Reshaping a nanobody against a Tsukamurella DUF304 protein

The starting design is a nanobody that lays its CDR2 and CDR3 loops across strands and neighbouring loops of a DUF304 domain-containing protein from Tsukamurella. All structures and binding changes here are computed predictions, with nothing measured in the lab.

Target: MSDLSWPAARIVGRTAIRGYLELGDSHLRFRPAGLAAKMQGAPFAVQLRHLAGAGVVETTGLLRRGKHRLCVTLGDASEQVFDVSRPDEVAAAIRERIPGGAA

Starting design: QVQLQESGGGLVQAGGSLRLSCAASGITFDIAYMAWYRQTPGKQRERIAIILRSGYTYYVDSVKGRFTISRDDAKNTMYLQMNSLIPEDTAVYYCNLAIFSGSRLEDFWGRGTQVTVSS

Computed backbone of the complex, before any changes:
Amino acid sequence: MSDLSWPAARIVGRTAIRGYLELGDSHLRFRPAGLAAKMQGAPFAVQLRHLAGAGVVETTGLLRRGKHRLCVTLGDASEQVFDVSRPDEVAAAIRERIPGGAA
Amino acid sequence: QVQLQESGGGLVQAGGSLRLSCAASGITFDIAYMAWYRQTPGKQRERIAIILRSGYTYYVDSVKGRFTISRDDAKNTMYLQMNSLIPEDTAVYYCNLAIFSGSRLEDFWGRGTQVTVSS
Repeated sequence: MSDLSWPAARIVGRTAIRGYLELGDSHLRFRPAGLAAKMQGAPFAVQLRHLAGAGVVETTGLLRRGKHRLCVTLGDASEQVFDVSRPDEVAAAIRERIPGGAA
Repeated sequence: QVQLQESGGGLVQAGGSLRLSCAASGITFDIAYMAWYRQTPGKQRERIAIILRSGYTYYVDSVKGRFTISRDDAKNTMYLQMNSLIPEDTAVYYCNLAIFSGSRLEDFWGRGTQVTVSS
């Protein structure tokens, strides 16, 4: 399959680190933009076989309006949250590549 | 409607073994994972084992090497093999199943089965 890439921001606490979310055949990766973002410990890579799920979560914004973000959950219960365009479509693309999902 | 039914709990002496089963019915969505939780009185429910869609498994340290989670996809049934039981394993054990429902995960729970380990 072709690798997919989306502009994204990785949400770490209150900080949004801009970069790219990349989906390959076996890994999901986040590559921060710029050297300073990388030095803040923002890179992320996980094998898809270790994902419990990928979905959309609503987070509270400044005006109390929900913001829909991509949430990736790992088997150890940790979560990674991203700001991306059309997070439902990105979540579906990730889920489709999680091993064991093909009927 | 998704329904989960645990079986296999009971009283066992320390050092003994039990096998818990969780049968799932009414599943019309894609299963994301299955898990076992346990709860002792006065404490929060703790996830002790999970089996992912990929078949990969994770355990908390207190049960690693003694407990084994597995599943039979043809029967929609999950198992927990519990060996070398100790009194600290005494708890109500709950089956948990998560499905993909649109853009979200939705959790379902069994009613629980008591496991009591005597010294």

Numbering runs sequentially along each chain, not by an antibody scheme. CDR2 meets the target around R49 to A52, G75 and I98 to G101, while CDR3 reaches the target's strand at G53 and V56 and its helix at R95. Swaps are always in the binder, and each variant is compared with the parent, the best design so far.

Q: Binder L52 rests on target H50, A52 and G75, binder R53 on target I98, G100 and G101, and binder F100 on target G53 and R95. What does L52Y/R53I/F100I do?

A: Predicted affinity is far lower, and no reliable pose emerges. Tyrosine may crowd the leucine's site, or isoleucine may replace the CDR3 ring poorly, but the swaps cannot be separated.

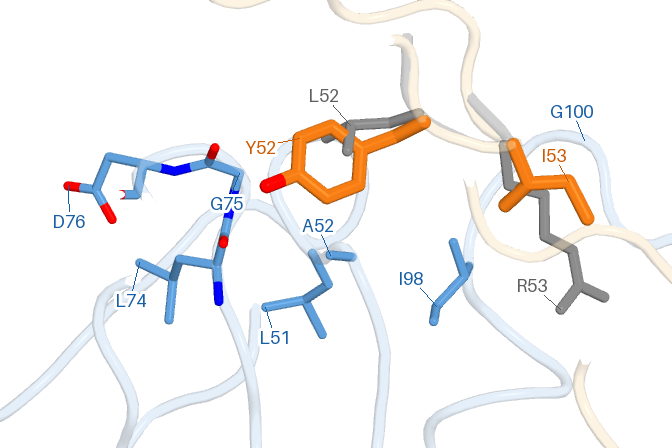
L52Y and R53I overlaid on the parent's pose near target A52, G75 and I98, with old side chains gray, new ones orange and target residues blue. In every panel, a dashed line is a polar contact in that particular model; the text counts only contacts that most of the models share.

Q: Binder S54 hydrogen bonds to target R49 and P99, while the backbones of binder G102 and S103 bond to target R95 and V56, respectively. How does S54G/G102K/S103G fare?

A: It is predicted to bind far worse, and its placement is uncertain. The new glycines may loosen both loops, and lysine may resist a backbone shape that glycine allows.

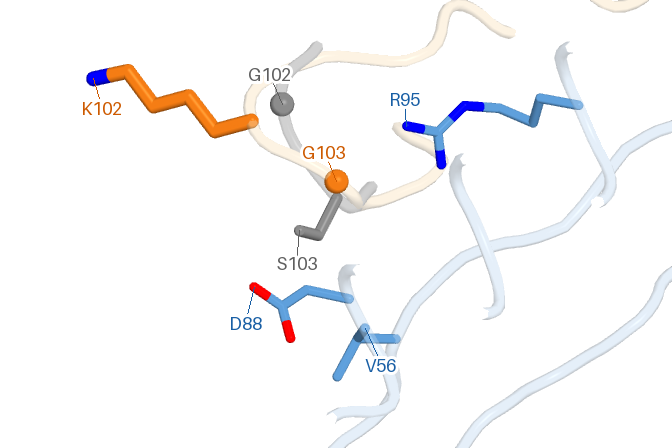
S103G and G102K beside target V56, D88 and R95.

Q: In CDR2, I50 grazes target G75, R53 lies along the target's I98 to G101 loop, and Y58 hydrogen bonds to target H50 while covering G75 and D76. What follows from I50F/R53E/Y58W?

A: This is expected to be a much weaker binder. With no dependable pose, crowding by larger rings, loss of the tyrosine hydroxyl and the charge reversal all remain possible causes.

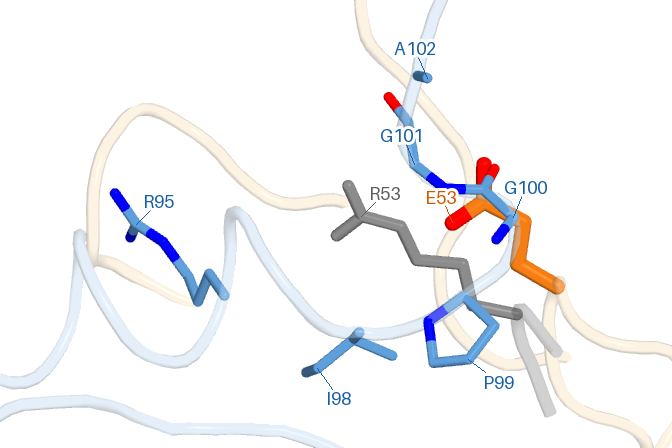
R53E overlaid on the parent's pose, near target R95 and I98 to A102.

Q: Binder D30 in CDR1 brushes target G101, next to the loop contacts of binder R53 and S54. What about D30E/R53T/S54G?

A: Predicted affinity is much lower, with no settled pose. Both variants containing S54G fare badly, which suggests the serine matters, although neither tests it alone.

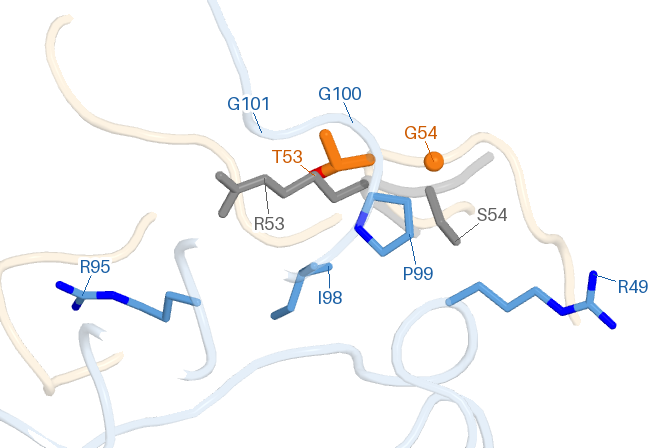
R53T and S54G overlaid on the parent's pose, near target R49 and P99.

Q: Binder Y33 in CDR1 sits against target A52, and binder R104 in CDR3 hydrogen bonds to the backbone of target V56. What is the effect of Y33W/R104L?

A: The pair is predicted to destabilize the complex greatly, leaving the new contacts unresolved. Tryptophan may be too large here, and leucine's side chain cannot donate a hydrogen bond.

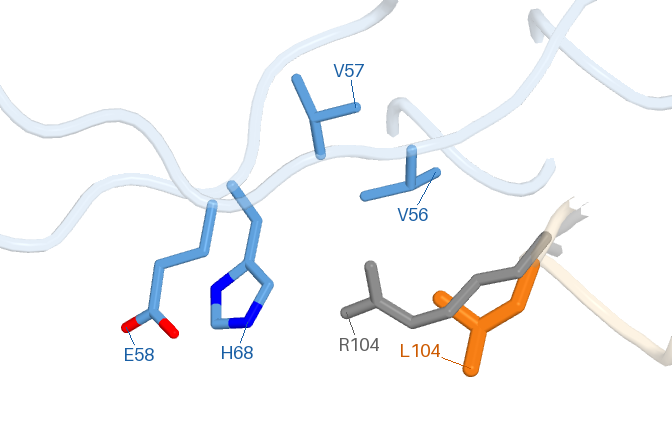
R104L with target V56, E58 and H68.

Q: Binder F100 lies on target G53 and R95, whereas binder F29 and D107 make no lasting target contact. How does F29G/F100Y/D107E compare?

A: Predicted affinity is higher, and this variant becomes the parent. Y100 keeps the ring's contacts, adds packing on target A54 and hydrogen bonds to its backbone. Binder R53 also gains bonds to the backbone of target G100 and G101. A hydroxyl that satisfies exposed strand backbone is a plausible reason, though the other swaps may contribute.

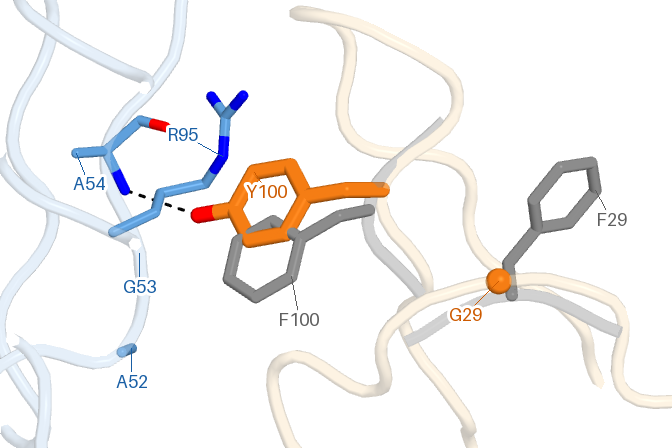
F100Y and F29G, shown with target G53, A54 and R95.

Q: Binder L52 nestles among target H50, A52 and G75, and the backbone of binder G102 bonds to target R95. What happens with L52H/G102E?

A: It is predicted to bind much worse and cannot be placed reliably. Glutamate might seem a natural partner for target R95, but any attraction is apparently outweighed by losing the leucine, the glycine or both.

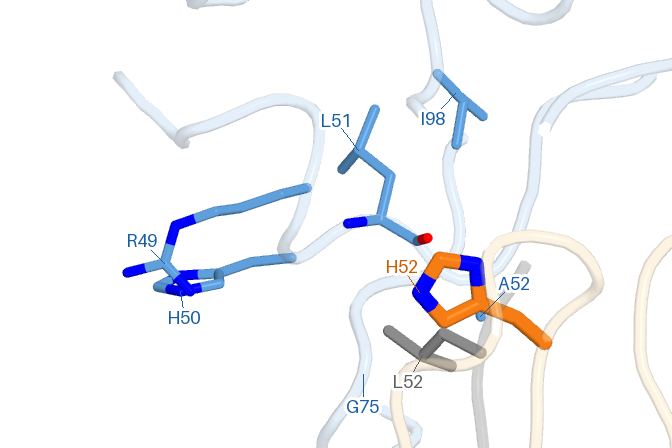
L52H among target H50, A52 and G75.

Q: Binder Y56, Y58 and Y100 hydrogen bond to target R49, H50 and A54, respectively, and each ring also presses against the target. What does Y56T/Y58H/Y100L do?

A: A far weaker binder is expected, with no trustworthy pose. Replacing these tyrosines together probably strips away both broad packing surfaces and well-placed polar groups.

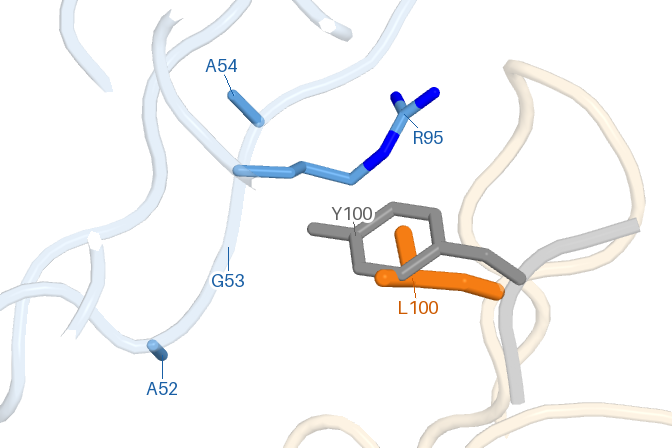
Y100L near target G53, A54 and R95.

Q: L52K/G102D puts charges where the binder's leucine meets target H50, A52 and G75 and its glycine meets target R95. How does it fare?

A: Predicted affinity is far lower, and the pose is undetermined. Burying lysine's charge in a leucine site is likely costly, though aspartate could also disturb CDR3.

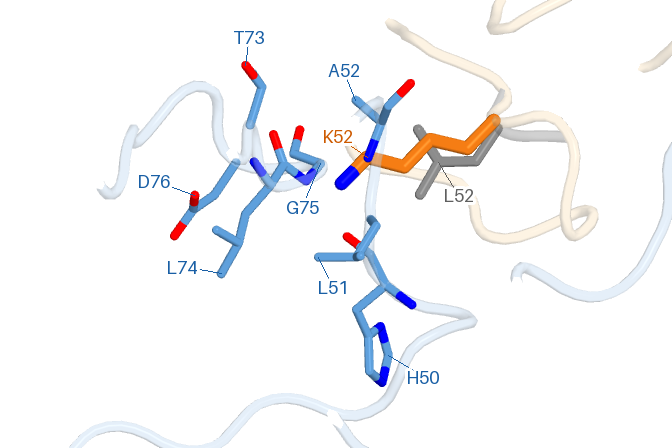
L52K overlaid on the parent's pose, near target H50, A52, G75 and D76.

Q: Binder L52 has the same target neighbours, while binder R104 only skims target H68 in this parent. What comes of L52N/R104S?

A: The variant is predicted to bind far worse, without a clear pose. Asparagine is close to leucine in size but polar, so the result fits a need for hydrophobic packing at binder position 52, although R104S may share the blame.

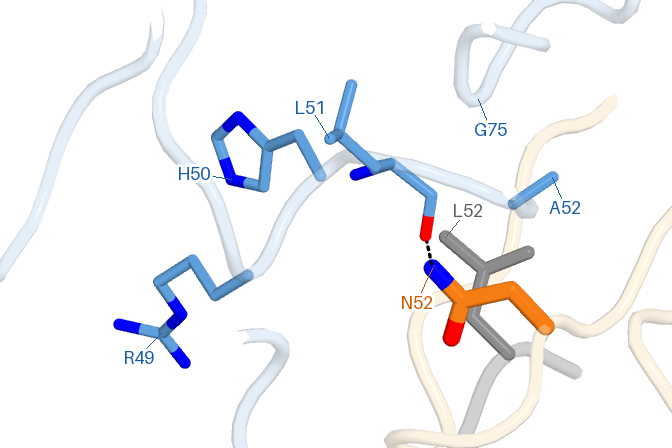
L52N beside target H50, A52 and G75.

Q: Binder R53 lies against target I98 and bonds to the backbone of target G100 and G101, while binder A98 has no steady target partner. What does R53S/A98G do?

A: It is predicted to stabilize the complex, and both swaps are carried forward. S53 trades the arginine's contacts for a hydrogen bond to the backbone of target P99, and binder G98 remains off the interface. A short polar side chain may suit this target loop, or the glycine may help CDR3 settle.

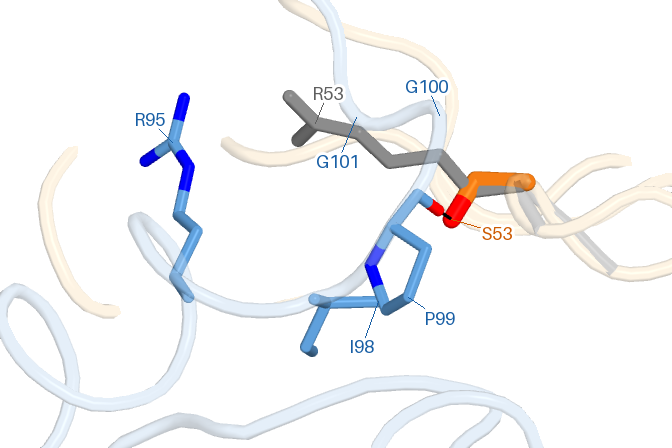
R53S alongside target I98, P99, G100 and G101.

Q: Binder Y100 bonds to the backbone of target A54 and leans on target R95, while binder R104 lightly touches target V56, E58 and H68. What about Y100N/R104G?

A: Predicted affinity is much lower. Both new residues merely graze target R95, and the backbone bonds from binder S54 to target P99 and from binder S103 to target V56 disappear. Losses in both loops suggest that the tyrosine, the arginine or both help seat the whole nanobody.

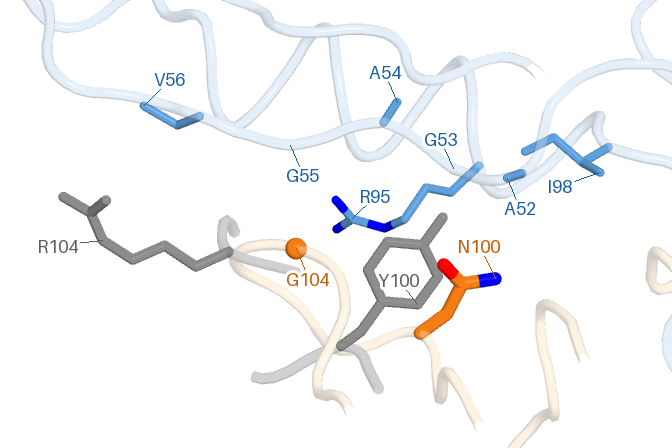
Y100N and R104G with target A54, V56 and R95.

Q: Binder A32 just reaches target A52, and binder Y58 bonds to target H50 and rests on target G75. How does A32G/Y58H compare?

A: It is expected to be a much weaker binder, and no pose is convincing. Histidine may be too short to reproduce tyrosine's bond, while glycine could loosen CDR1.

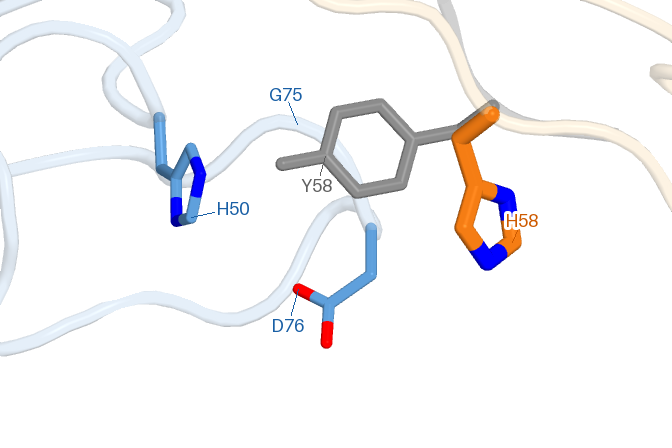
Y58H near target H50, G75 and D76.

Q: Binder S103 pairs backbone to backbone with target V56 and contacts target D88, while binder S101 has no persistent target contact. What is the effect of S101E/S103H?

A: The variant is predicted to bind better and becomes the parent. H103 keeps the serine's partners and backbone bond, and E101 finds no steady partner, so the contacts do not explain the gain. Histidine may simply cover the same patch more fully.

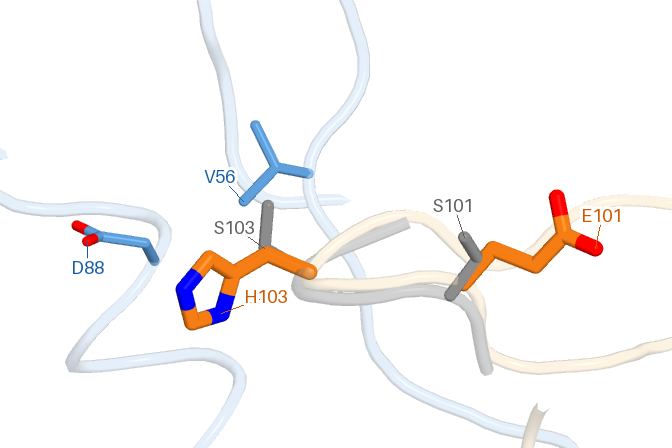
S103H and S101E, shown with target V56 and D88.

Q: Binder Y58 still meets target H50 and G75, and binder R104 brushes target V56 to E58 and H68. What does Y58H/R104H do?

A: It is predicted to destabilize the complex severely, and the binder's position is unclear. Every variant with Y58H has fared badly despite different companion swaps, which points toward the tyrosine.

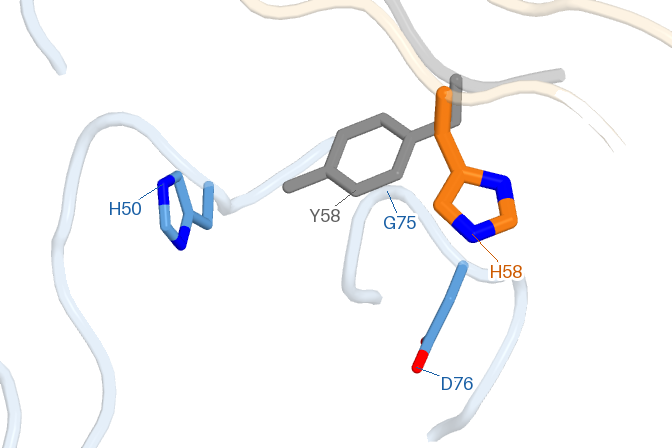
Y58H with target H50, G75 and D76.

Q: Y58Q/R104H changes the same binder residues, this time putting glutamine in place of the tyrosine at target H50 and G75. How does it fare?

A: Predicted affinity is again far lower than the parent's. Q58 contacts target D76 and bonds to its backbone, H104 settles on target V56, and binder L52 gains contact with target L51. These additions apparently cannot replace the tyrosine's hold on target H50 and G75.

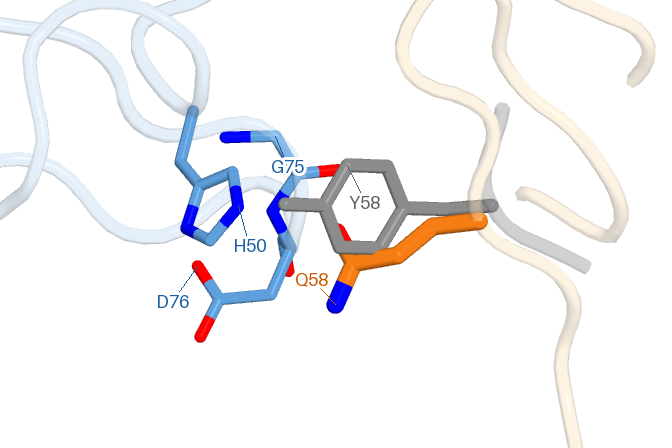
Y58Q beside target H50, G75 and D76.

Q: Binder S53 bonds to the backbone of target P99, and binder E106 has no regular target contact. What happens with S53R/E106S?

A: It is predicted to bind far worse. R53 returns to target G100 and G101, and binder Y58 and Y100 gain some packing. However, binder D30 loses a salt bridge to target R95, binder H103 its backbone bond to target V56, and binder L105 its contact with target G53. The bulky arginine may shift the binder, though E106S could also reshape CDR3.

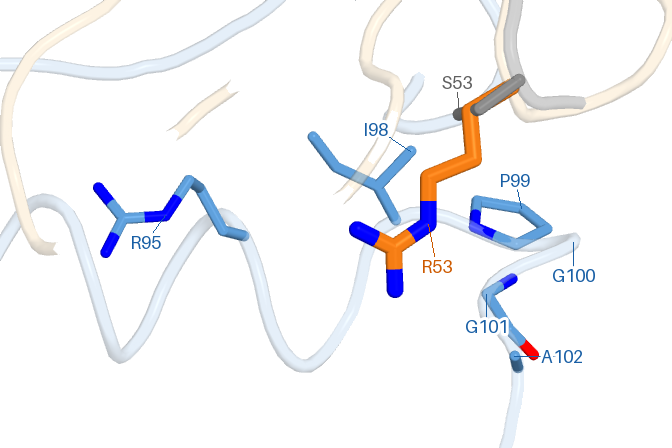
S53R near target R95, P99, G100 and G101.

Q: With binder S53 bonded to target P99, and binder Y58 engaging target H50 and G75, what does S53T/Y58M do?

A: A weaker binder is expected. T53 keeps the bond and adds contact with target G100. M58 lies on target G75 and D76 but makes no bond to target H50, and binder Y56 loses its packing on target R49. The missing hydroxyl is a likely cost, perhaps cushioned by methionine's hydrophobic packing.

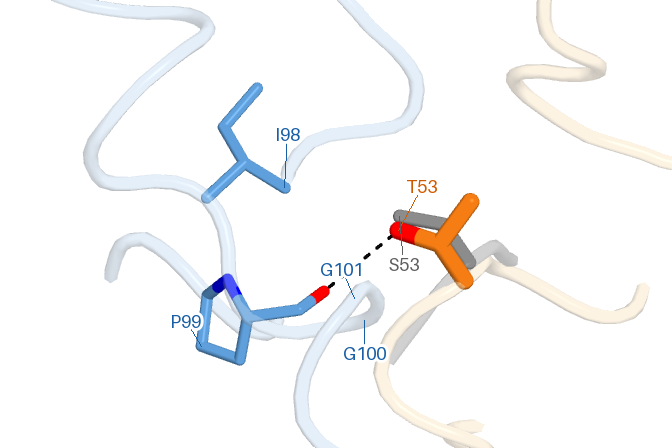
S53T alongside target I98 to G101.

The best design overall is the S101E/S103H variant, which carries F29G/R53S/A98G/F100Y/S101E/S103H/D107E. Its predicted affinity is far higher than the starting design's, and its interface is modelled with confidence.

Final design: QVQLQESGGGLVQAGGSLRLSCAASGITGDIAYMAWYRQTPGKQRERIAIILSSGYTYYVDSVKGRFTISRDDAKNTMYLQMNSLIPEDTAVYYCNLGIYEGHRLEEFWGRGTQVTVSS

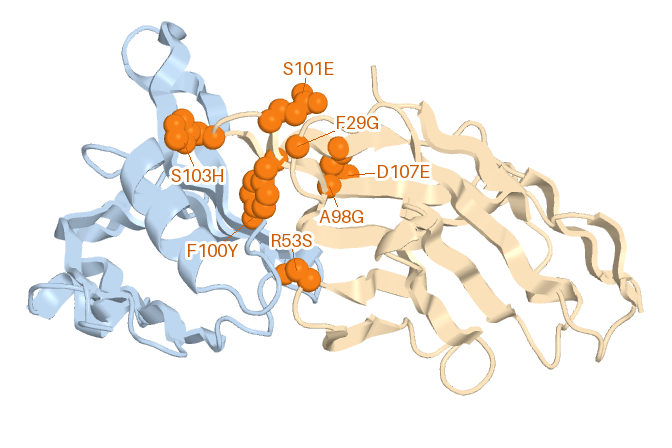
The final complex, with the target pale blue, the binder pale orange and side chains that differ from the start as orange spheres.

The predictions favor a binder that satisfies this target's exposed backbone and packs closely around it. In CDR2, that means hydrophobic L52 against target H50, A52 and G75, small polar S53 and S54 at target P99, and the tyrosines Y56 and Y58 bonding to target R49 and H50. In CDR3, they favor Y100, which bonds to target A54 and lies on R95, and H103, whose backbone pairs with target V56. Support comes from binder D30's salt bridge to target R95 and from binder Y33, R47 and L105 at target A52, G75 and G53, respectively.

The predictions argue against polar or bulky replacements for binder L52, giving up tyrosine at 58, removing the ring at 100, and placing glycine at 54 or a charge at 102. Because every variant combines swaps, each of these preferences remains an inference.